Interviewer: The target is a bacterial gamma-glutamylcyclotransferase, with this sequence: MTALPQPADLVLVAFLPHPRDLEIARVLGWYRIPLATAPKVVAVDWLAFYQPAAFGPAHRWRIEWVAPVLGHELVTRRELFRDEPDHPRAHEKYYKVQLGPLVRLPQPILAQRWRRVIFLYTTGERLLAARTLYDLVVRDGERRLLWRALRERADRPYRAQTTPDEVPPEILALLLMESSQKST

The starting minibinder is: EDKEFEFELILQEFEAYYPDYSKKQLKAFIDAAAKELGISKDEAAKLYAKIMGIDDKDAFIEWLKQ

The two are predicted to dock like this:
């Protein structure tokens, strides 16, 4: 078992659409992010997995698992799901985030009234101390330090692939939609 | 109220996509967030100003509308 995150580690809280995606992370050791809707930085130190309604009453609305990030690569959906070669999005690009062994948090981090989270950056310090999603939100000077560290992790191709000055309609829709539509 | 927390969370998620967002991107975000939270655009802009430490909220709102 790997150690828990260090206080200064960069953490990406990432949405798990379905329990099968947790099993993929646990058994196959990867997490996928569609390139078209990917957050700016994927080269963080840890992922923390947010479990929505699909996880059922015992496991929904919380973060229970974290995994160290070992690397990432750009692949097609077909390469991720060989048993679905004719999927409509088979040629679409994804980040395949490579993971070390999953680690269970000592205490789950619970959502309260607001339950929609897709991607959220935080620190190892906040992750380890948090009881609720609110505790993960980084503010003020800490926020500036976090984004300075994240910018140093950003690949130039990621920034060059960033959309034009306007926000694409699909990103705005992503921010407004229920989490279940993100798994396909 | 709880709207401030919800707006703050959505803002952090937006920043995950656009950490160096432009004025046009910010305007689009504020419009979308206002609609999602069921508040006015001016209320959403005031929440943004509060979170970002902008002292003159009325001036910020007028600047945003340009």
């Amino acid at each position: 078992m790997t150690a828990l995150p260090q206080p200064a580690d960069l953490v990406l809280v990432a949405f798990l659409p379905h329990p099968r995606d947790l099993e993929i992370a646990r058994v196959l050791g990867w997490y996928r992010i569609p390139l078209a809707t990917a957050p700016k930085v994927v080269a963080v130190d840890w992922l923390a997995f947010y479990q929505p309604a699909a996880f059922g009453p015992a496991h929904r609305w919380r973060i229970e698992w974290v995994a160290p990030v070992l690397g990432h690569e750009l692949v097609t959906r077909r390469e991720l799901f060989r048993d679905e070669p004719d999927h409509p999005r088979a040629h679409e690009k994804y980040y395949k985030v490579q993971l070390g062994p999953l680690v269970r948090l000592p205490q789950p981090i619970l959502a309260q009234r607001w339950r929609r989270v897709i991607f959220l950056y935080t620190t190892g310090e906040r992750l380890l101390a948090a009881r609720t999603l609110y505790d993960l939100v980084v503010r003020d000077g800490e926020r500036r330090l976090l984004w300075r560290a994240l910018r140093e992790r950003a690949d130039r191709p990621y920034r060059a692939q960033t959309t034009p000055d306007e926000v694409p309609p699909e990103i705005l829709a992503l921010l407004l939609m229920e989490s279940s539509q993100k798994s396909t | 109220e709880d709207k401030e927390f919800e707006f703050e969370l959505i803002l952090q998620e937006f920043e995950a996509y656009y950490p160096d967002y432009s004025k046009k991107q910010l305007k689009a975000f504020i419009d979308a967030a206002a609609k999602e939270l069921g508040i006015s655009k001016d209320e959403a802009a005031k929440l943004y100003a509060k979170i970002m430490g902008i002292d003159d909220k009325d001036a910020f709102i007028e600047w945003l509308k340009q």

All structures and outcomes here are inferred from a prediction model, not measured.

What does E15S, in the binder's first helix, do?

Designer: It is predicted to weaken binding. Binder E15 forms a salt bridge with target R143 and rests against target W147. Serine is short and uncharged, so it probably does neither, though the model cannot place this candidate reliably. The starting design stays as the parent sequence.

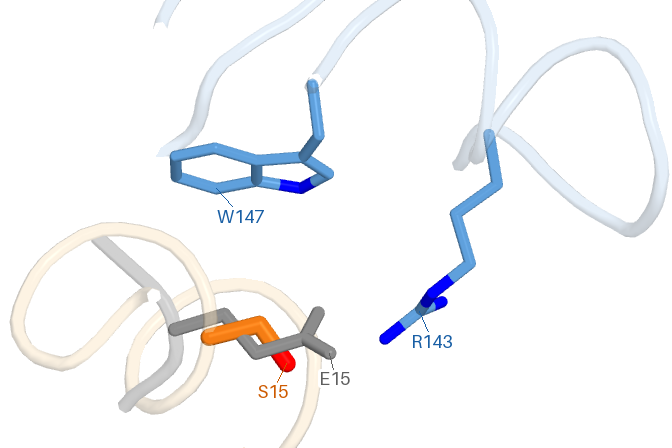
E15S laid onto the parent's pose near target R143 and W147, with the old side chain gray, the new one orange and target residues blue. Here and below, any dashes link polar atoms that lie close in one sampled model; the description keeps to bonds found in a majority of the models.

Interviewer: What about three tryptophans, E8W/Q12W/Y18W?

Designer: That candidate is less likely to bind, by the model. In the parent's first helix, E8 pairs with target R139 and Q12 hydrogen-bonds to the backbone of target V138. Binder Y18, in the following loop, touches target T163 and V167. The bulky rings may not fit, but the new pose is uncertain and no single change can be blamed.

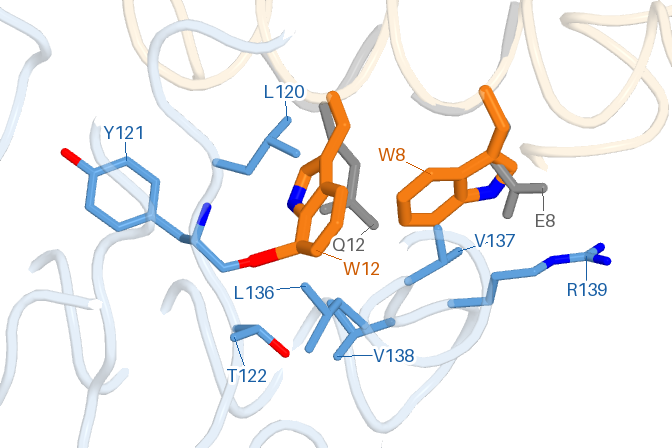
Q12W and E8W with target residues including L120, V137, V138 and R139.

Interviewer: And Q25L, in the second helix?

Designer: It is predicted to be harmless, with no real gain, so the parent stays. The glutamine hydrogen-bonds to the backbone of target P164 and D165. Leucine gives up those bonds but lies along the same loop, against T163, P164, E166 and V167. Nonpolar contact may make up the difference.

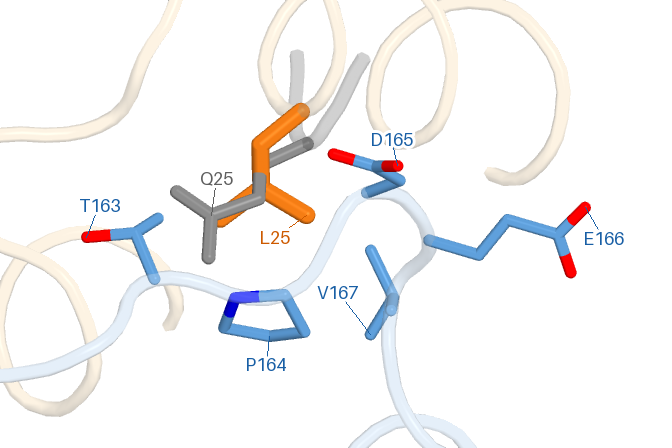
Q25L beside the target loop from T163 to V167.

Interviewer: How does M52G, in the third helix, fare?

Designer: It is a predicted loss. Binder M52 only grazes target R143, and the candidate has no dependable pose, so contacts explain little. Glycine favors helices poorly and leaves a gap where a side chain was, so it may unsettle the binder's own fold.

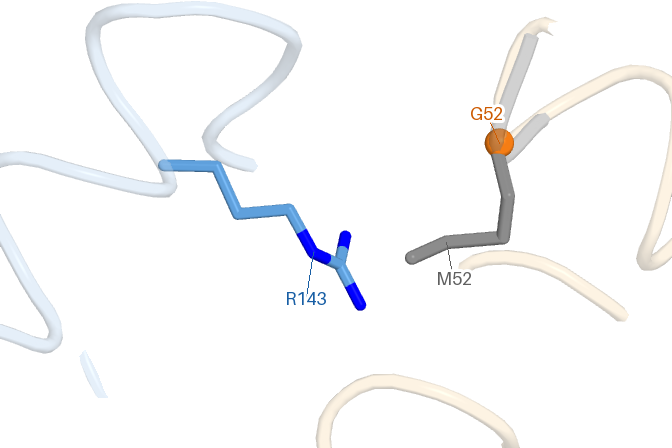
M52G laid onto the parent's pose, with target R143.

Interviewer: What happens with a glycine in the first helix, F14G?

Designer: It is about level with the parent by the score, and is not kept. Binder F14 leans on target V167 and L175, contacts that glycine has no side chain to make. They don't explain the tie, and since the model is unsure where this candidate sits, it is weak evidence that the ring is dispensable.

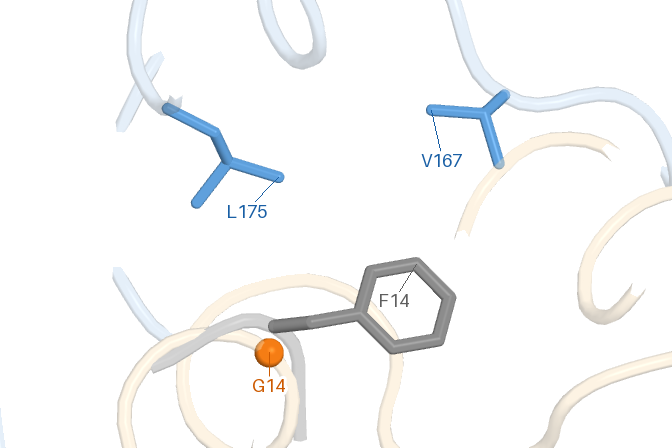
F14G superimposed on the parent's pose, with target V167 and L175.

Interviewer: Back at binder position 15, what does E15M do?

Designer: It is predicted to be harmful. Methionine is long enough that it might reach target W147, but it cannot form a salt bridge with target R143. No trustworthy pose emerges. Still, losses with both a small polar residue and a long nonpolar one suggest that the negative charge matters.

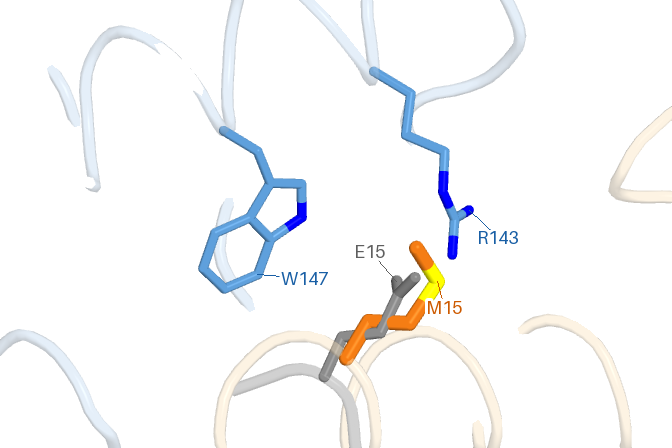
E15M laid onto the parent's pose, with target R143 and W147.

Interviewer: And the same swap nearby, E13M?

Designer: That is a large predicted gain, and it becomes the parent sequence. Binder E13, in the first helix, touches target V117 and hydrogen-bonds to the backbone of I118. Methionine loses that bond, keeps V117 and adds target L120. Burying a carboxylate means stripping away its water, so a flexible nonpolar chain probably suits this greasy patch much better. The gain comes despite lost contacts elsewhere, including binder E15 with target W147.

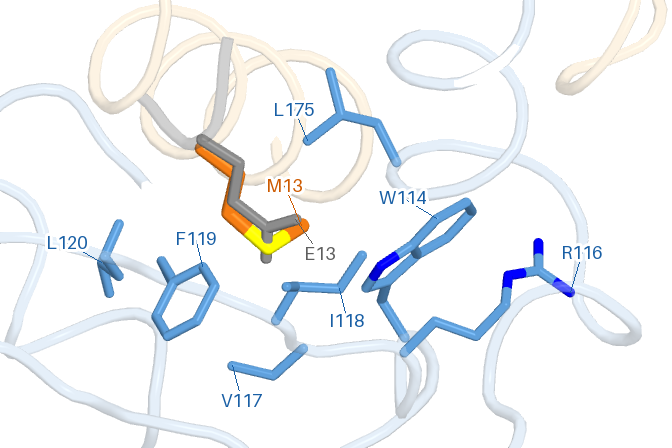
E13M among target residues including V117, I118, F119 and L120.

Interviewer: What does Y17W do, at the end of that helix?

Designer: It is predicted to strengthen binding, and is carried forward with E13M. Both rings hydrogen-bond to the backbone of target T37 and touch F119, I171 and L175. Tryptophan trades packing against target T37, A38 and P39 for I118 and L174, while binder M13 now reaches target L175. The larger ring may engage the hydrophobic side of this pocket more fully.

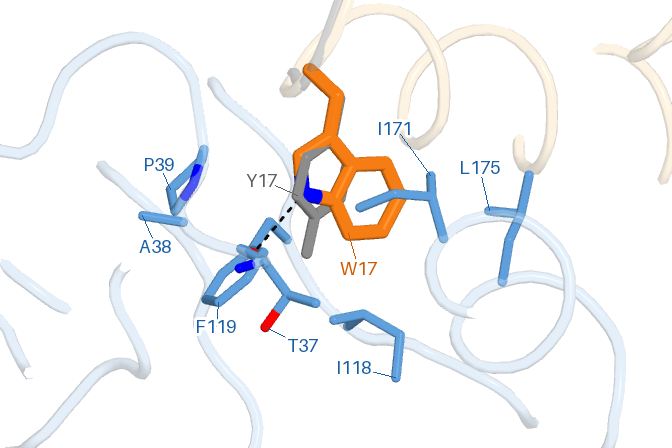
Y17W with target T37, A38, P39, I118, F119, I171 and L175.

Interviewer: How about E8D/L9I/E15N, all in the first helix?

Designer: The candidate is inferior by the score. Binder D8 keeps a salt bridge to target R139 and adds one to R143, while binder N15 loses its own to R143 and touches target W147. Binder I9 meets target V137 in place of L120, and binder M13 loses L120 too. Uncovering L120 or removing the charge at position 15 could be the cost, but the changes are not separated.

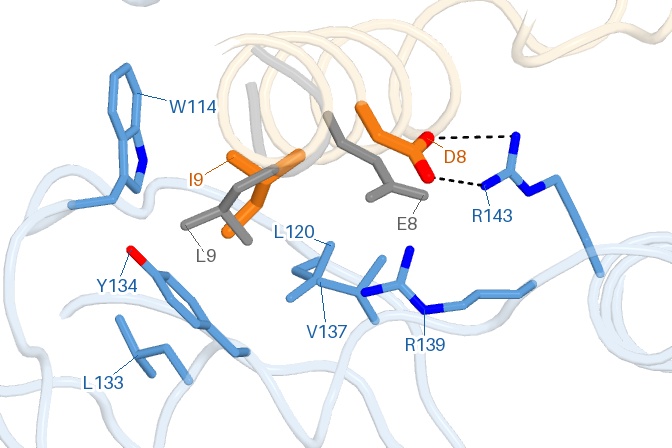
L9I and E8D with target residues including W114, L120, V137, R139 and R143.

Interviewer: And L9Y alone?

Designer: It is predicted to weaken binding greatly. Binder L9 nestles against target W114 and L120. Tyrosine is longer and more rigid, with a hydroxyl that needs a partner, so it plausibly overfills a space suited to leucine. That is an inference, since the model finds no convincing arrangement for this candidate.

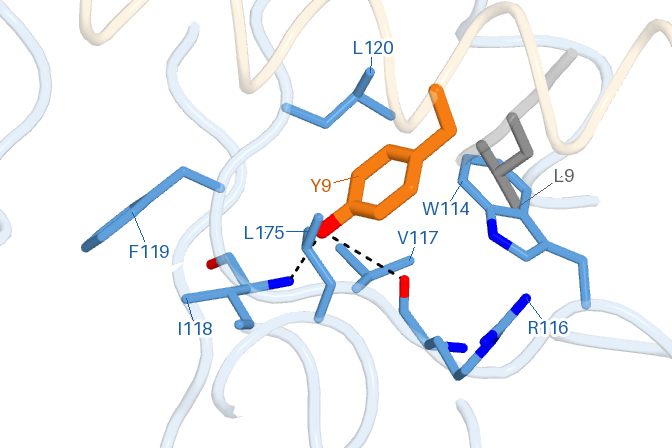
L9Y with target residues including W114, V117 and L120.

Interviewer: What comes of F5L/I10M/W17R?

Designer: A predicted loss. In the first helix, L5 touches target Y134 as phenylalanine does, while M10 keeps target W114 but lets go of L175 and L176. Binder R17 hydrogen-bonds to the backbone of target A36 and A38, yet gives up I118, F119, L174 and L175. The lost hydrophobic contact is a likely cause, though it cannot be pinned on one change.

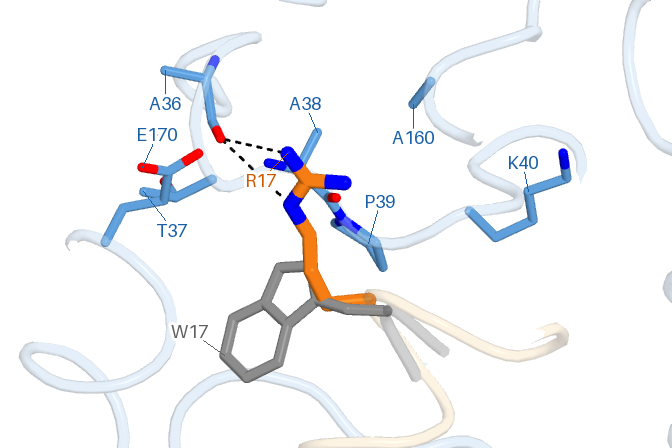
W17R with target residues including A36, T37, A38 and P39.

Interviewer: What about F14W/S22K/K24Y?

Designer: By the model, it is less likely to bind. Binder S22, in the loop, and K24, in the second helix, both contact target D165, and neither replacement finds a lasting partner. Binder W14 touches target A173 instead of V167 and L175. The whole binder shifts, and its I10 and M13 lose target L175, so individual effects are hard to untangle.

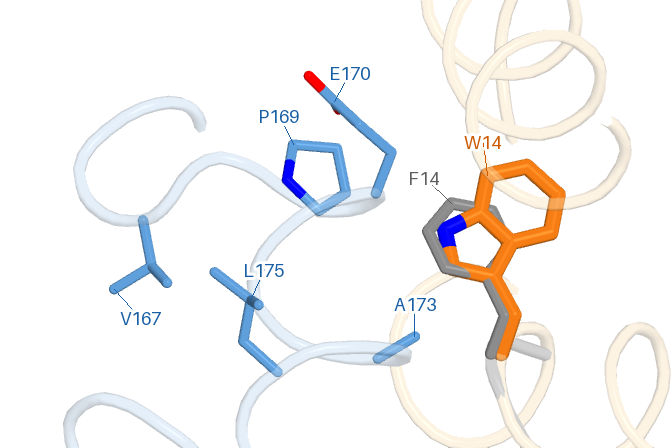
F14W with target V167, P169, E170, A173 and L175.

Interviewer: How does F5L/W17F/S22T compare?

Designer: It is superior by the score, and all three changes enter the parent sequence. Binder F17 has no hydrogen bond to target T37, but it fits against T37, A38 and P39 while keeping I118, F119, I171 and L175. Binder L5 retains target Y134, and T22 only brushes target D165, where serine makes a hydrogen bond. A ring that meets both sides of the pocket may be the advantage, but no candidate isolates it.

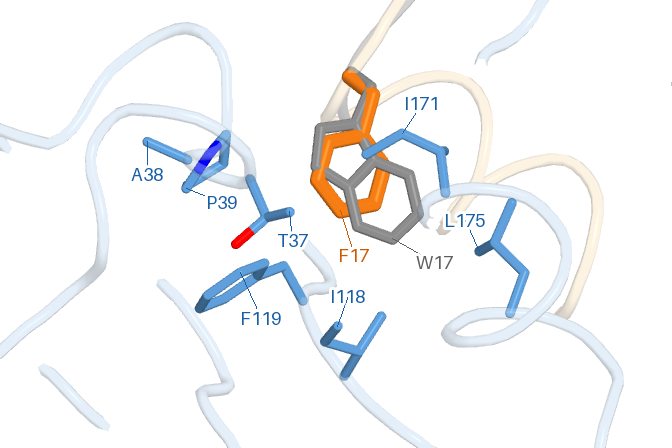
W17F with target T37, A38, P39, I118, F119, I171 and L175.

Interviewer: And D20A/K24R/Q25D, across the loop and second helix?

Designer: That is predicted to be very harmful. Binder A20 touches target Y158 but forfeits the aspartate's salt bridge to R151. Binder R24 pairs with target D165, where lysine pairs with E166. Binder D25 loses the glutamine's hold on target P164, D165 and V167. Since leucine is tolerated at position 25 in an earlier parent, the trouble there may be a short, negative side chain beside an acidic loop. The lost bridge to R151 could matter as much.

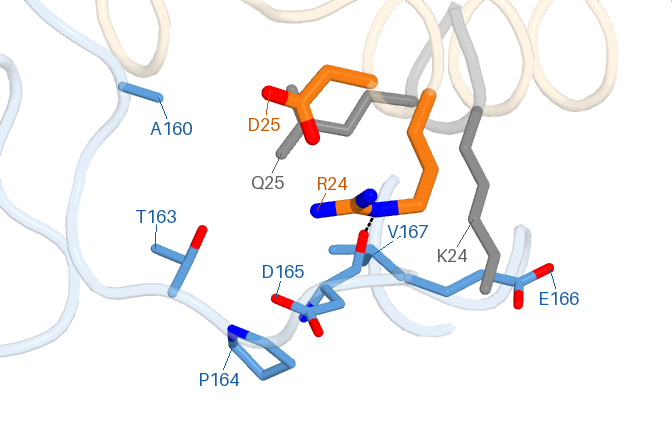
K24R and Q25D with target residues including P164, D165, E166 and V167.

Interviewer: What does E8L do?

Designer: It is predicted to weaken binding. Leucine still lies against target V137 and R139, but the salt bridge to R139 is gone. Nearby, binder L9 swaps target L133 for W114, and binder M13 loses target F119. With packing at position 8 preserved, the missing charge is the simplest explanation.

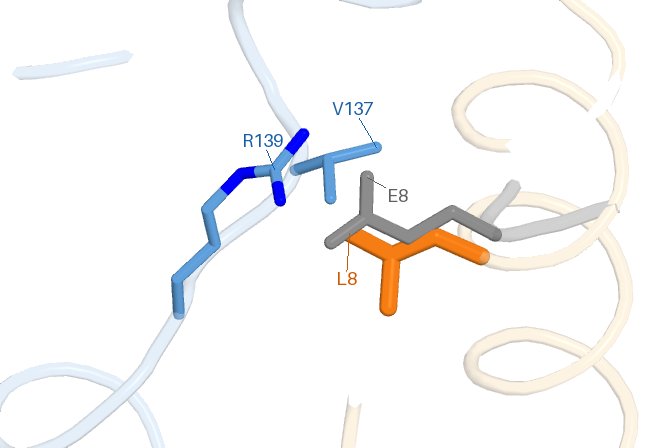
E8L beside target V137 and R139.

Interviewer: And F17Q?

Designer: It is a predicted loss, so the parent stands. Glutamine restores a hydrogen bond to the backbone of target T37 and touches I118 and I171, but loses A38, P39, F119 and L175. Taken with the other residues tried at binder position 17, this suggests that filling the pocket with a ring counts for more than that bond.

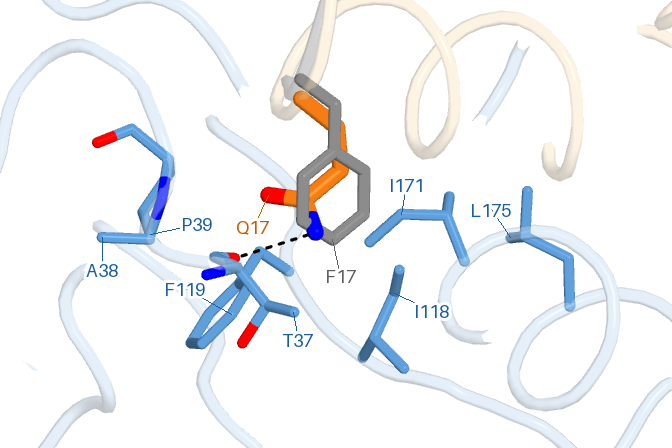
F17Q with target T37, A38, P39, I118, F119, I171 and L175.

Interviewer: Which design comes out best overall?

Designer: The one carrying F5L/E13M/Y17F/S22T relative to the start. It is far superior to the starting design by the score, and its interface is confidently predicted.

Its sequence is: EDKELEFELILQMFEAFYPDYTKKQLKAFIDAAAKELGISKDEAAKLYAKIMGIDDKDAFIEWLKQ

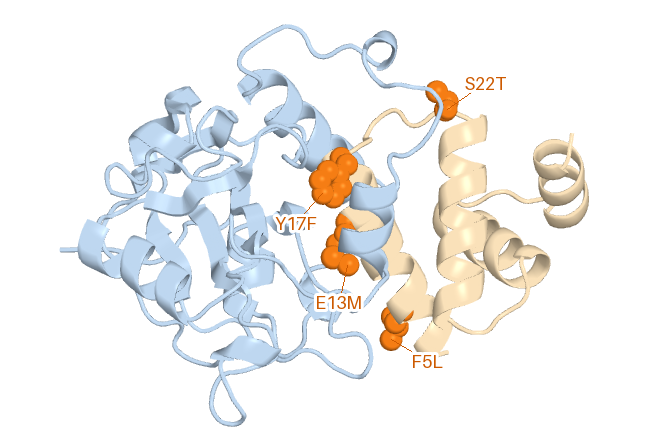
The whole final complex, with the target pale blue, the binder pale orange and side chains that differ from the start as orange spheres.

Interviewer: So what does this target want from a binder?

Designer: The predictions favor a first helix with a hydrophobic face of well-sized side chains. The clearest case is methionine in place of glutamate at binder position 13, against target V117, F119 and L120. Position 9 suits leucine, beside target L120, L133, Y134 and V137. Position 17 suits an aromatic ring, phenylalanine in the best design, between the target's T37 to P39 loop and its I118, F119, I171 and L175.

Around that face, they favor acidic residues opposite target arginines: binder E8 with R139, E15 with R143 and, less certainly, D20 with R151. Binder position 25 accepts glutamine or leucine, and M52 seems worth keeping although it hardly meets the target.

They disfavor tyrosine at binder position 9, glutamine at 17, glycine at 52 and uncharged replacements at 8 or 15. Arginine at 17 and aspartate at 25 are also suspect, though each appears only alongside other changes. In the hydrophobic center, the predictions favor close nonpolar fit even at the price of a hydrogen bond.